The target was a STAS/SEC14 domain-containing protein, and the binder a 68-residue helical miniprotein.

Target sequence: MTTWSVDVTDGVMVWRFPDGMNQEEFGQSAYERFTELLDEHDVHGMVTEVEITDAFSAETFEVWERSGREAAAAGVERWAVVAEGIKSLSLKSQVSVADLDIYTTEEFDEAMAWVDG

Starting binder: KEFTEEESRKWLRLTRRLLEKYRKNPTEKLRKKVKYYIIHYEFLKGRFAPEVAEELKEVYEKLKEALQ

The site had two neighboring parts. The binder's N-terminal loop and first helix lay along target G85, I86, L89, K92 and S93. Its second helix crossed target I86, K87 and S90 toward A55, F56, A58 and F61, with binder H40 in the middle. All structures and binding effects described here came from computation, and none was measured.

## Step 1: positions 7, 37, 44 and 60

E to N at position 7, Y to F at 37, L to G at 44 and Y to E at 60 together underperformed badly in silico. No reliable pose emerged. Binder E7 had formed a salt bridge with target K92, Y37 had rested on I86 and L44 on S90, while Y60 only grazed I86. No substitution could be blamed individually.

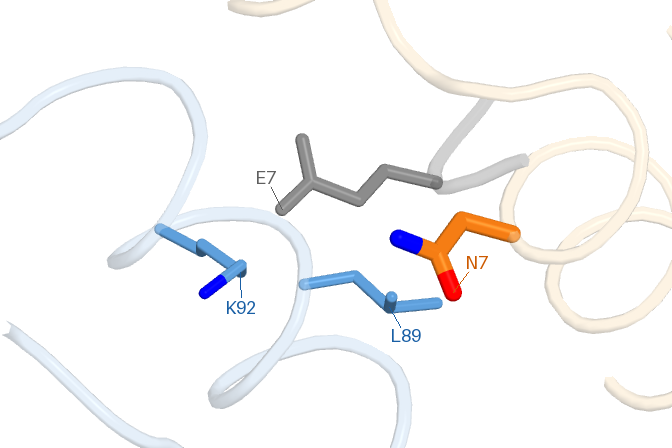
E to N at position 7 near target L89 and K92, with the old side chain gray, the new one orange and target residues blue. Here and below, any dashes link polar atoms that lie close in one sampled model; the description keeps to bonds found in a majority of the models.

## Step 2: position 3

F to R at position 3 was predicted to be very harmful. The ring, in the N-terminal loop, had covered target L89 and S93, and the variant could not be docked with confidence. A flexible, charged side chain was probably a poor partner for that leucine.

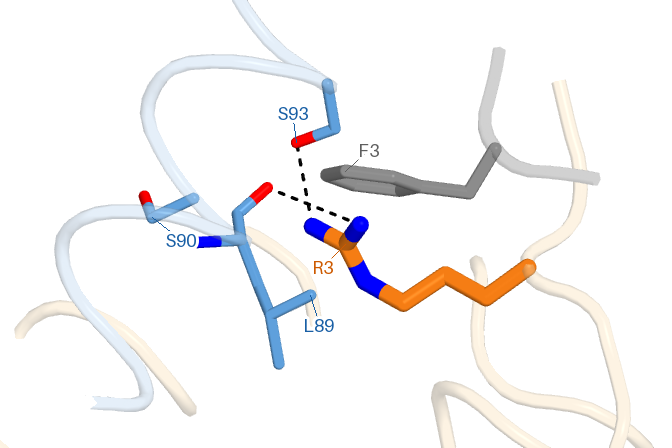
F to R at position 3 beside target L89, S90 and S93.

## Step 3: position 33

With K to F at position 33, the design was predicted to bind far worse, and its placement became uncertain. The lysine, on the second helix, had paired with target E84. Phenylalanine offered that carboxylate no countercharge, a likely reason for the loss.

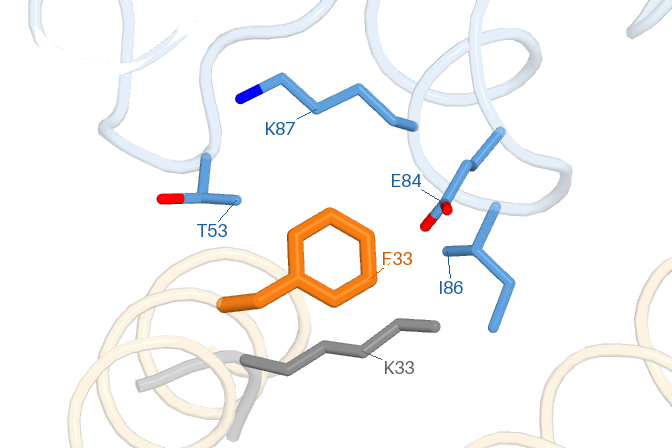
K to F at position 33 with target T53, E84, I86 and K87.

## Step 4: position 37

Y to W at position 37 was computed to be strongly unfavorable. The tyrosine had leaned from the second helix against target I86, and tryptophan gave no dependable pose. The larger indole may not have fitted where several binder side chains converged.

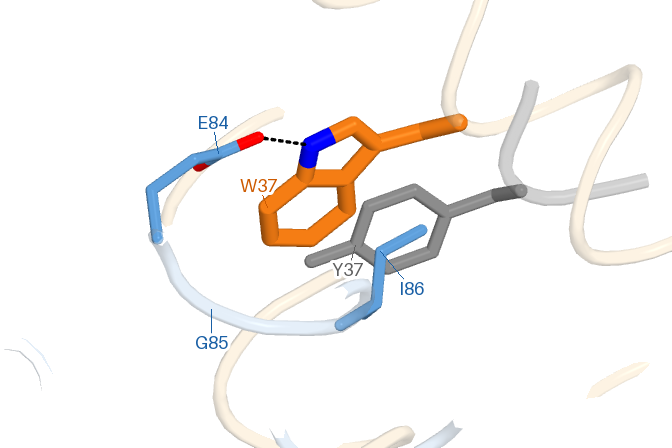
Y to W at position 37 near target E84, G85 and I86.

## Step 5: positions 7, 36, 40 and 43

E to D at position 7, Y to K at 36, H to Y at 40 and F to Y at 43 were jointly predicted to bind much worse. Binder D7 and Y43 kept their predecessors' partners. K36 left target A55, I86 and K87 for T53 and a salt bridge with D54. Y40 still hydrogen-bonded to the target F56 backbone, but lost histidine's packing against F56 and F61 and traded its S90 hydrogen bond for one to K87. Binder K33 also parted from target E84. The disturbed center seemed the likeliest cause.

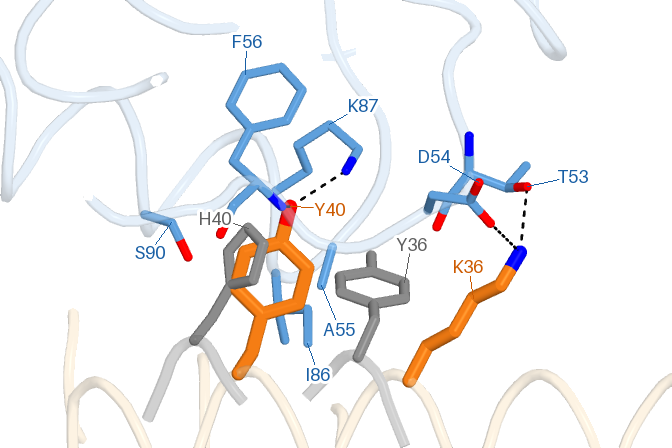
H to Y at position 40 and Y to K at 36 among target D54, A55, F56, I86, K87 and S90.

## Step 6: position 14

L to I at position 14 underperformed by a wide margin in silico. Leucine had reached from the first helix to target G85 and I86, whereas isoleucine met only G85. Despite new contacts elsewhere, binder F3 lost target L89 and E7 lost its salt bridge with K92. Branching closer to the backbone may have shifted how the helix sat.

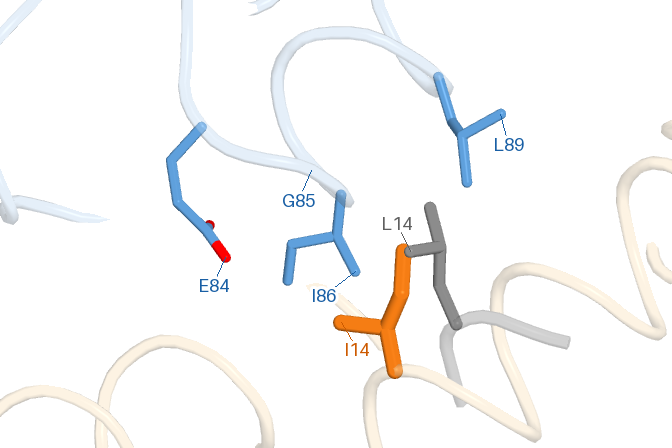
L to I at position 14 facing target G85, I86 and L89.

## Step 7: position 7

E to D at position 7, on its own, was predicted to be helpful, and this design replaced the start as the running best. Aspartate kept both the contact with target L89 and the salt bridge with K92, so the contacts did not explain the gain. A shorter acid might have held the same ion pair with less flexibility to give up.

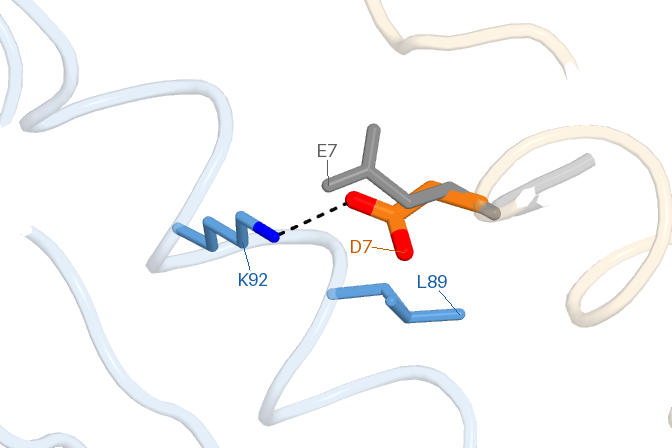
E to D at position 7 beside target L89 and K92.

## Step 8: position 3

F to Y at position 3 was predicted to be harmless but no improvement, so phenylalanine stayed. The ring still covered target L89 and S93, and the hydroxyl added a hydrogen bond to the L89 backbone. Set beside step 2, this suggested that the ring was what mattered.

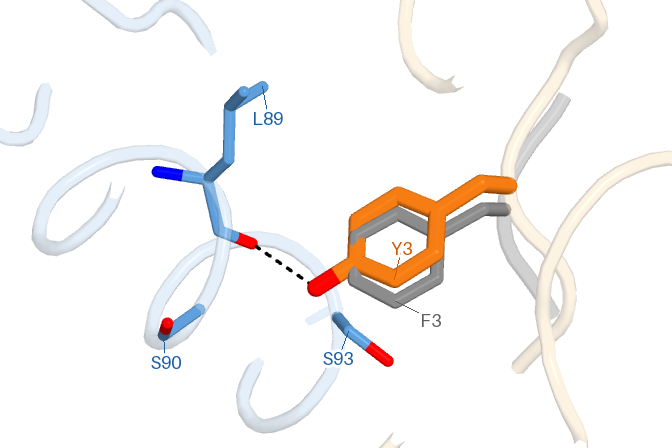
Target L89, S90 and S93 around F to Y at position 3.

## Step 9: positions 1, 10, 37 and 40

Combining K to N at position 1, K to N at 10, Y to K at 37 and H to F at 40 was computed to be highly unfavorable. No trustworthy complex resulted. Binder K1 had been marginal, but K10 had lain against target L89 and Y37 against I86. Phenylalanine could not reproduce the histidine's hydrogen bonds to target F56 and S90, one plausible cause among several.

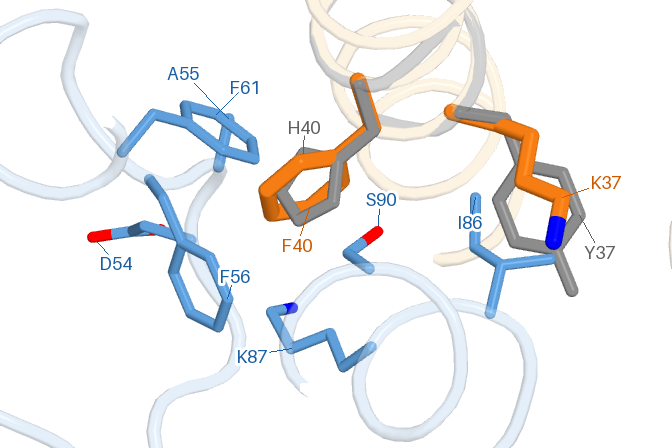
H to F at position 40 and Y to K at 37, laid onto the earlier design's pose, near target F56, F61, I86 and S90.

## Step 10: positions 3, 7, 43 and 44

F to W at position 3, D to A at 7, F to Q at 43 and L to K at 44 gave a design predicted to bind far worse. Its pose was unresolved. The set altered the ring over target L89, removed the acid facing K92 and put polar groups where two nonpolar side chains had met F61. Their separate costs remained unknown.

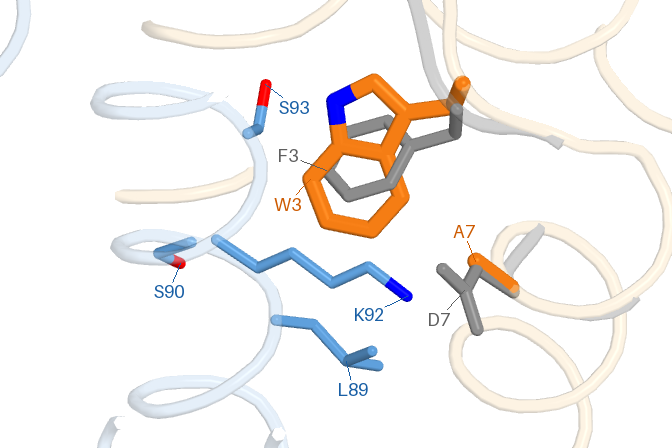
F to W at position 3 and D to A at 7, laid onto the earlier design's pose, near target L89, K92 and S93.

## Step 11: position 43

F to Y at position 43 outperformed the running best in silico and was carried forward. The ring, late in the second helix, stayed against target A58 and F61 but no longer met S57. No new hydrogen bond accounted for the gain. Since this substitution and the aspartate at 7 each helped singly, suspicion for step 5 fell further on positions 36 and 40.

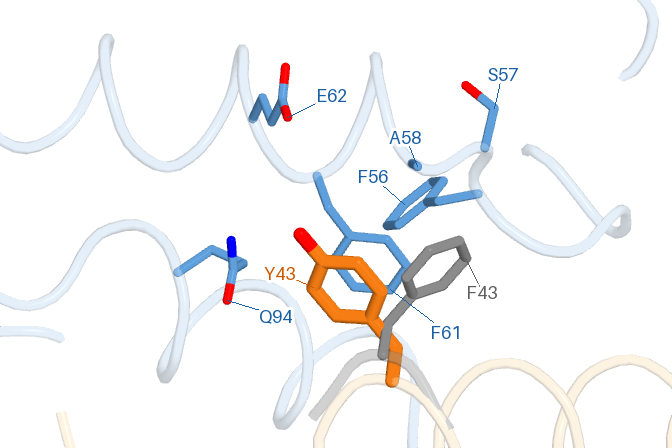
F to Y at position 43 with target S57, A58 and F61.

## Step 12: positions 1, 2, 35 and 44

K to S at position 1, E to N at 2, K to E at 35 and L to F at 44 were together computed to be favorable, and all entered the running best. Where lysine had only brushed the target, binder S1 hydrogen-bonded to S93 through backbone and side chain. F44 kept leucine's contacts with target F61 and S90 and extended to S93 and Q94. Positions 2 and 35 had no persistent target partner before or after. The gain plausibly arose around S93, though no substitution was isolated.

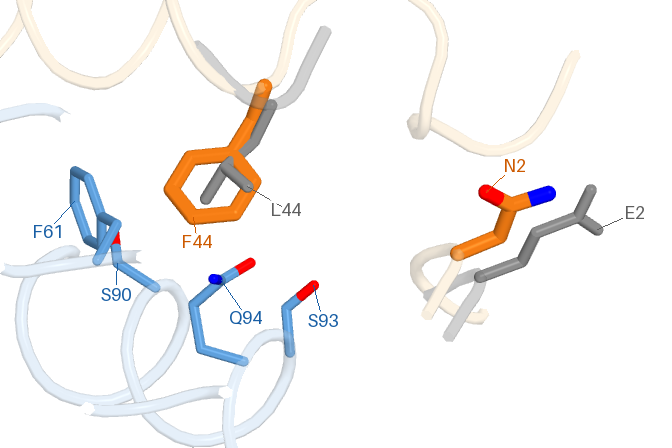
L to F at position 44 and E to N at 2, with target F61, S90, S93 and Q94.

## Step 13: position 43

Y to Q at position 43 was predicted to do considerable harm. Glutamine kept target F61 and gained a hydrogen bond to the F56 backbone, but lost A58, and binder H40 stopped packing against F56. The new bond apparently could not make up for the ring.

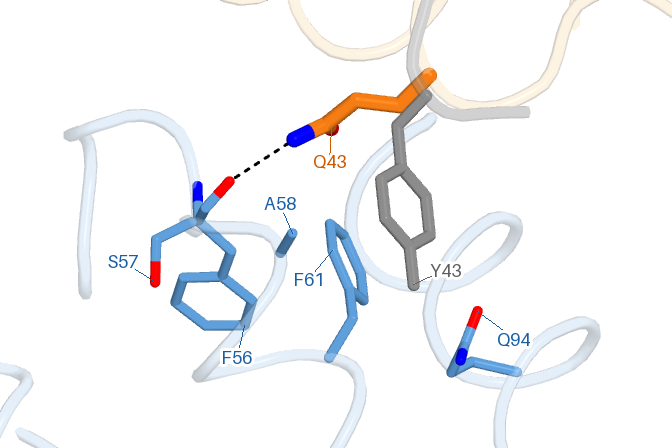
Y to Q at position 43 near target F56, A58 and F61.

## Step 14: position 1

The variant with S to L at position 1 was predicted to bind worse. Leucine lay against target S96 and gave up the hydrogen bonds to S93, which binder F44 also ceased to touch. Nonpolar bulk seemed to draw the terminus off its polar anchor.

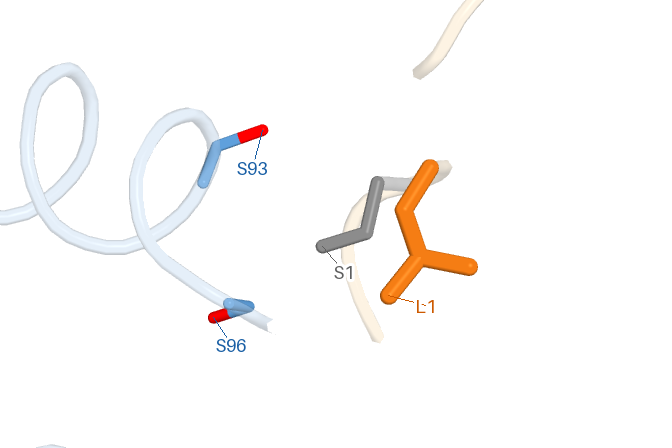
S to L at position 1 beside target S93 and S96.

## Step 15: position 1

S to G at position 1 was computed to be roughly neutral, and serine was retained. Glycine preserved the main-chain hydrogen bonds to target S93 and lost only the side-chain one. The binder's backbone therefore appeared to do the useful work here.

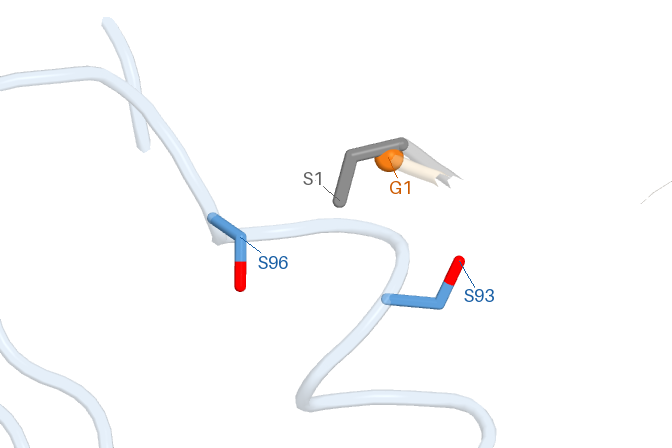
Target S93 and S96 with S to G at position 1.

## Step 16: position 10

K to I at position 10 performed about as well as the running best in silico and was not adopted. Both side chains reached from the first helix to target L89, suggesting that lysine contributed through its hydrocarbon stem rather than its charge.

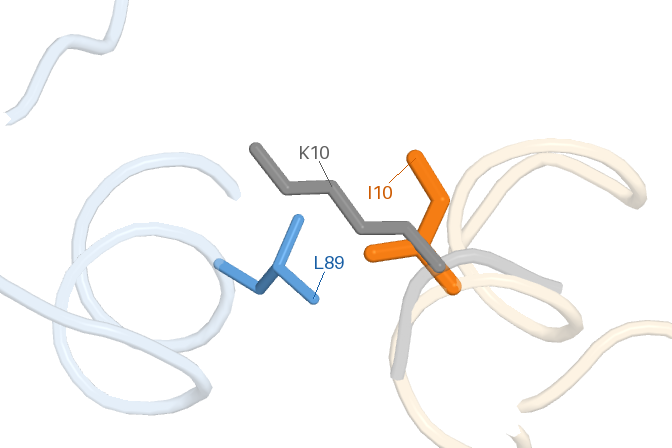
K to I at position 10 next to target L89.

## Step 17: position 43

Y to A at position 43 was computed to be unfavorable. The methyl group lost target A58 and scarcely reached F61, presumably leaving that nonpolar patch uncovered. Farther away, binder S1 lost its backbone-to-backbone hydrogen bond with target S93.

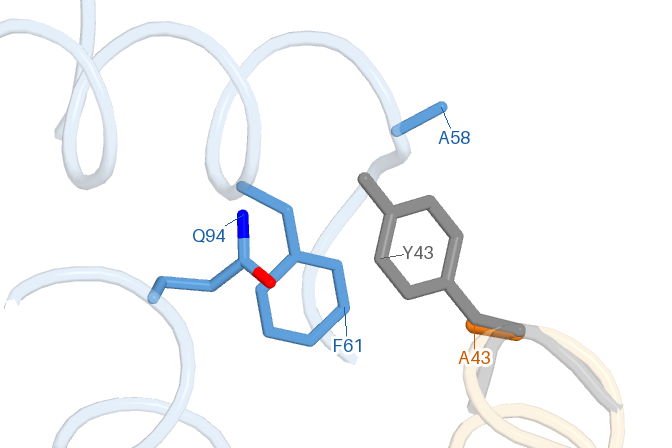
Y to A at position 43 facing target A58, F61 and Q94.

## Step 18: positions 1, 3, 44 and 47

S to R at position 1, F to A at 3, F to W at 44 and R to I at 47 underperformed severely in silico. Binder W44 kept phenylalanine's partners, but R1 and A3 had no lasting hold on the target. I47, in the loop after the second helix, only skimmed target S93 and could not make arginine's hydrogen bonds to S93 and Q94. These losses around S93 probably acted together.

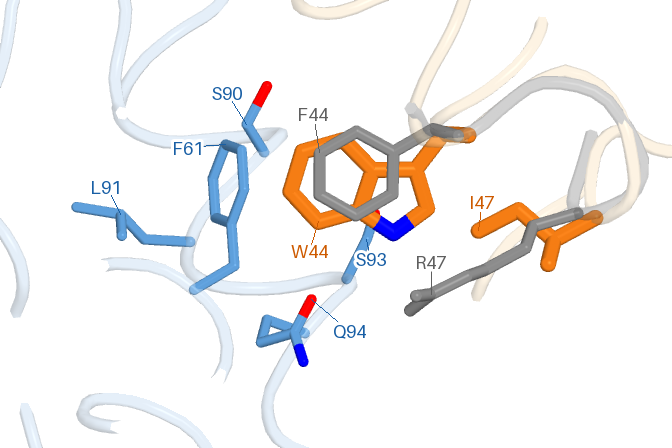
F to W at position 44 and R to I at 47 near target F61, S90, S93 and Q94.

## Step 19: position 43

For Y to N at position 43, predicted binding was much worse. Asparagine made only glancing contact with target F56 and F61, and binder H40 again lost its packing against F56. Both amides had cost more than alanine, perhaps because they unsettled that histidine as well as removing the ring.

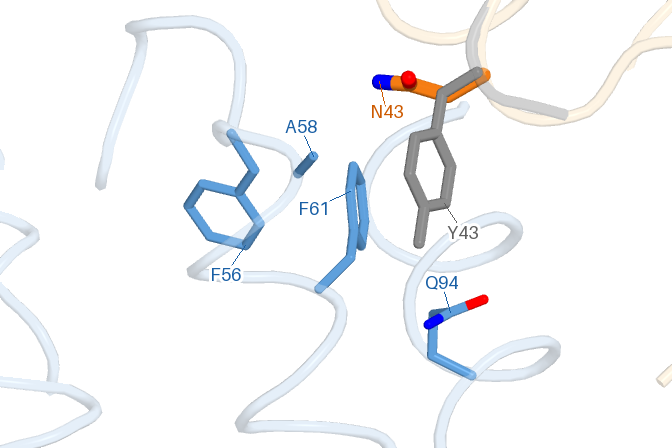
Y to N at position 43 among target F56, A58 and F61.

## The resulting design

The design from step 12 was the best overall, predicted to bind far better than the start through a confidently modelled interface. It carried S1, N2, D7, E35, Y43 and F44.

Final binder: SNFTEEDSRKWLRLTRRLLEKYRKNPTEKLRKKVEYYIIHYEYFKGRFAPEVAEELKEVYEKLKEALQ

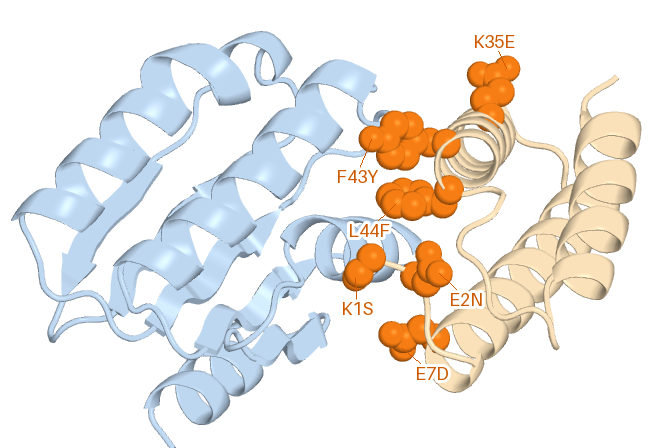
The whole final complex, with the target pale blue, the binder pale orange and side chains that differ from the start as orange spheres.

## What the target wanted

The predictions favored close nonpolar packing bordered by specific polar contacts. On the binder, that meant F or Y at position 3 over target L89, leucine at 14 and tyrosine at 37 against I86, and an aromatic ring at 43, preferably tyrosine, over A58 and F61. Phenylalanine at 44 belonged to a favorable combination, while position 10 accepted K or I. At the edges, they favored aspartate at 7 for target K92, lysine at 33 for E84, and a small residue at 1 whose backbone could bond to S93.

Binder H40, Y36 and R47 looked worth keeping for their contacts, although they were only ever changed in combinations, and W11 and I39 went untested. The predictions argued against arginine at 3, leucine at 1, isoleucine at 14, phenylalanine at 33, tryptophan at 37, and an amide or alanine at 43.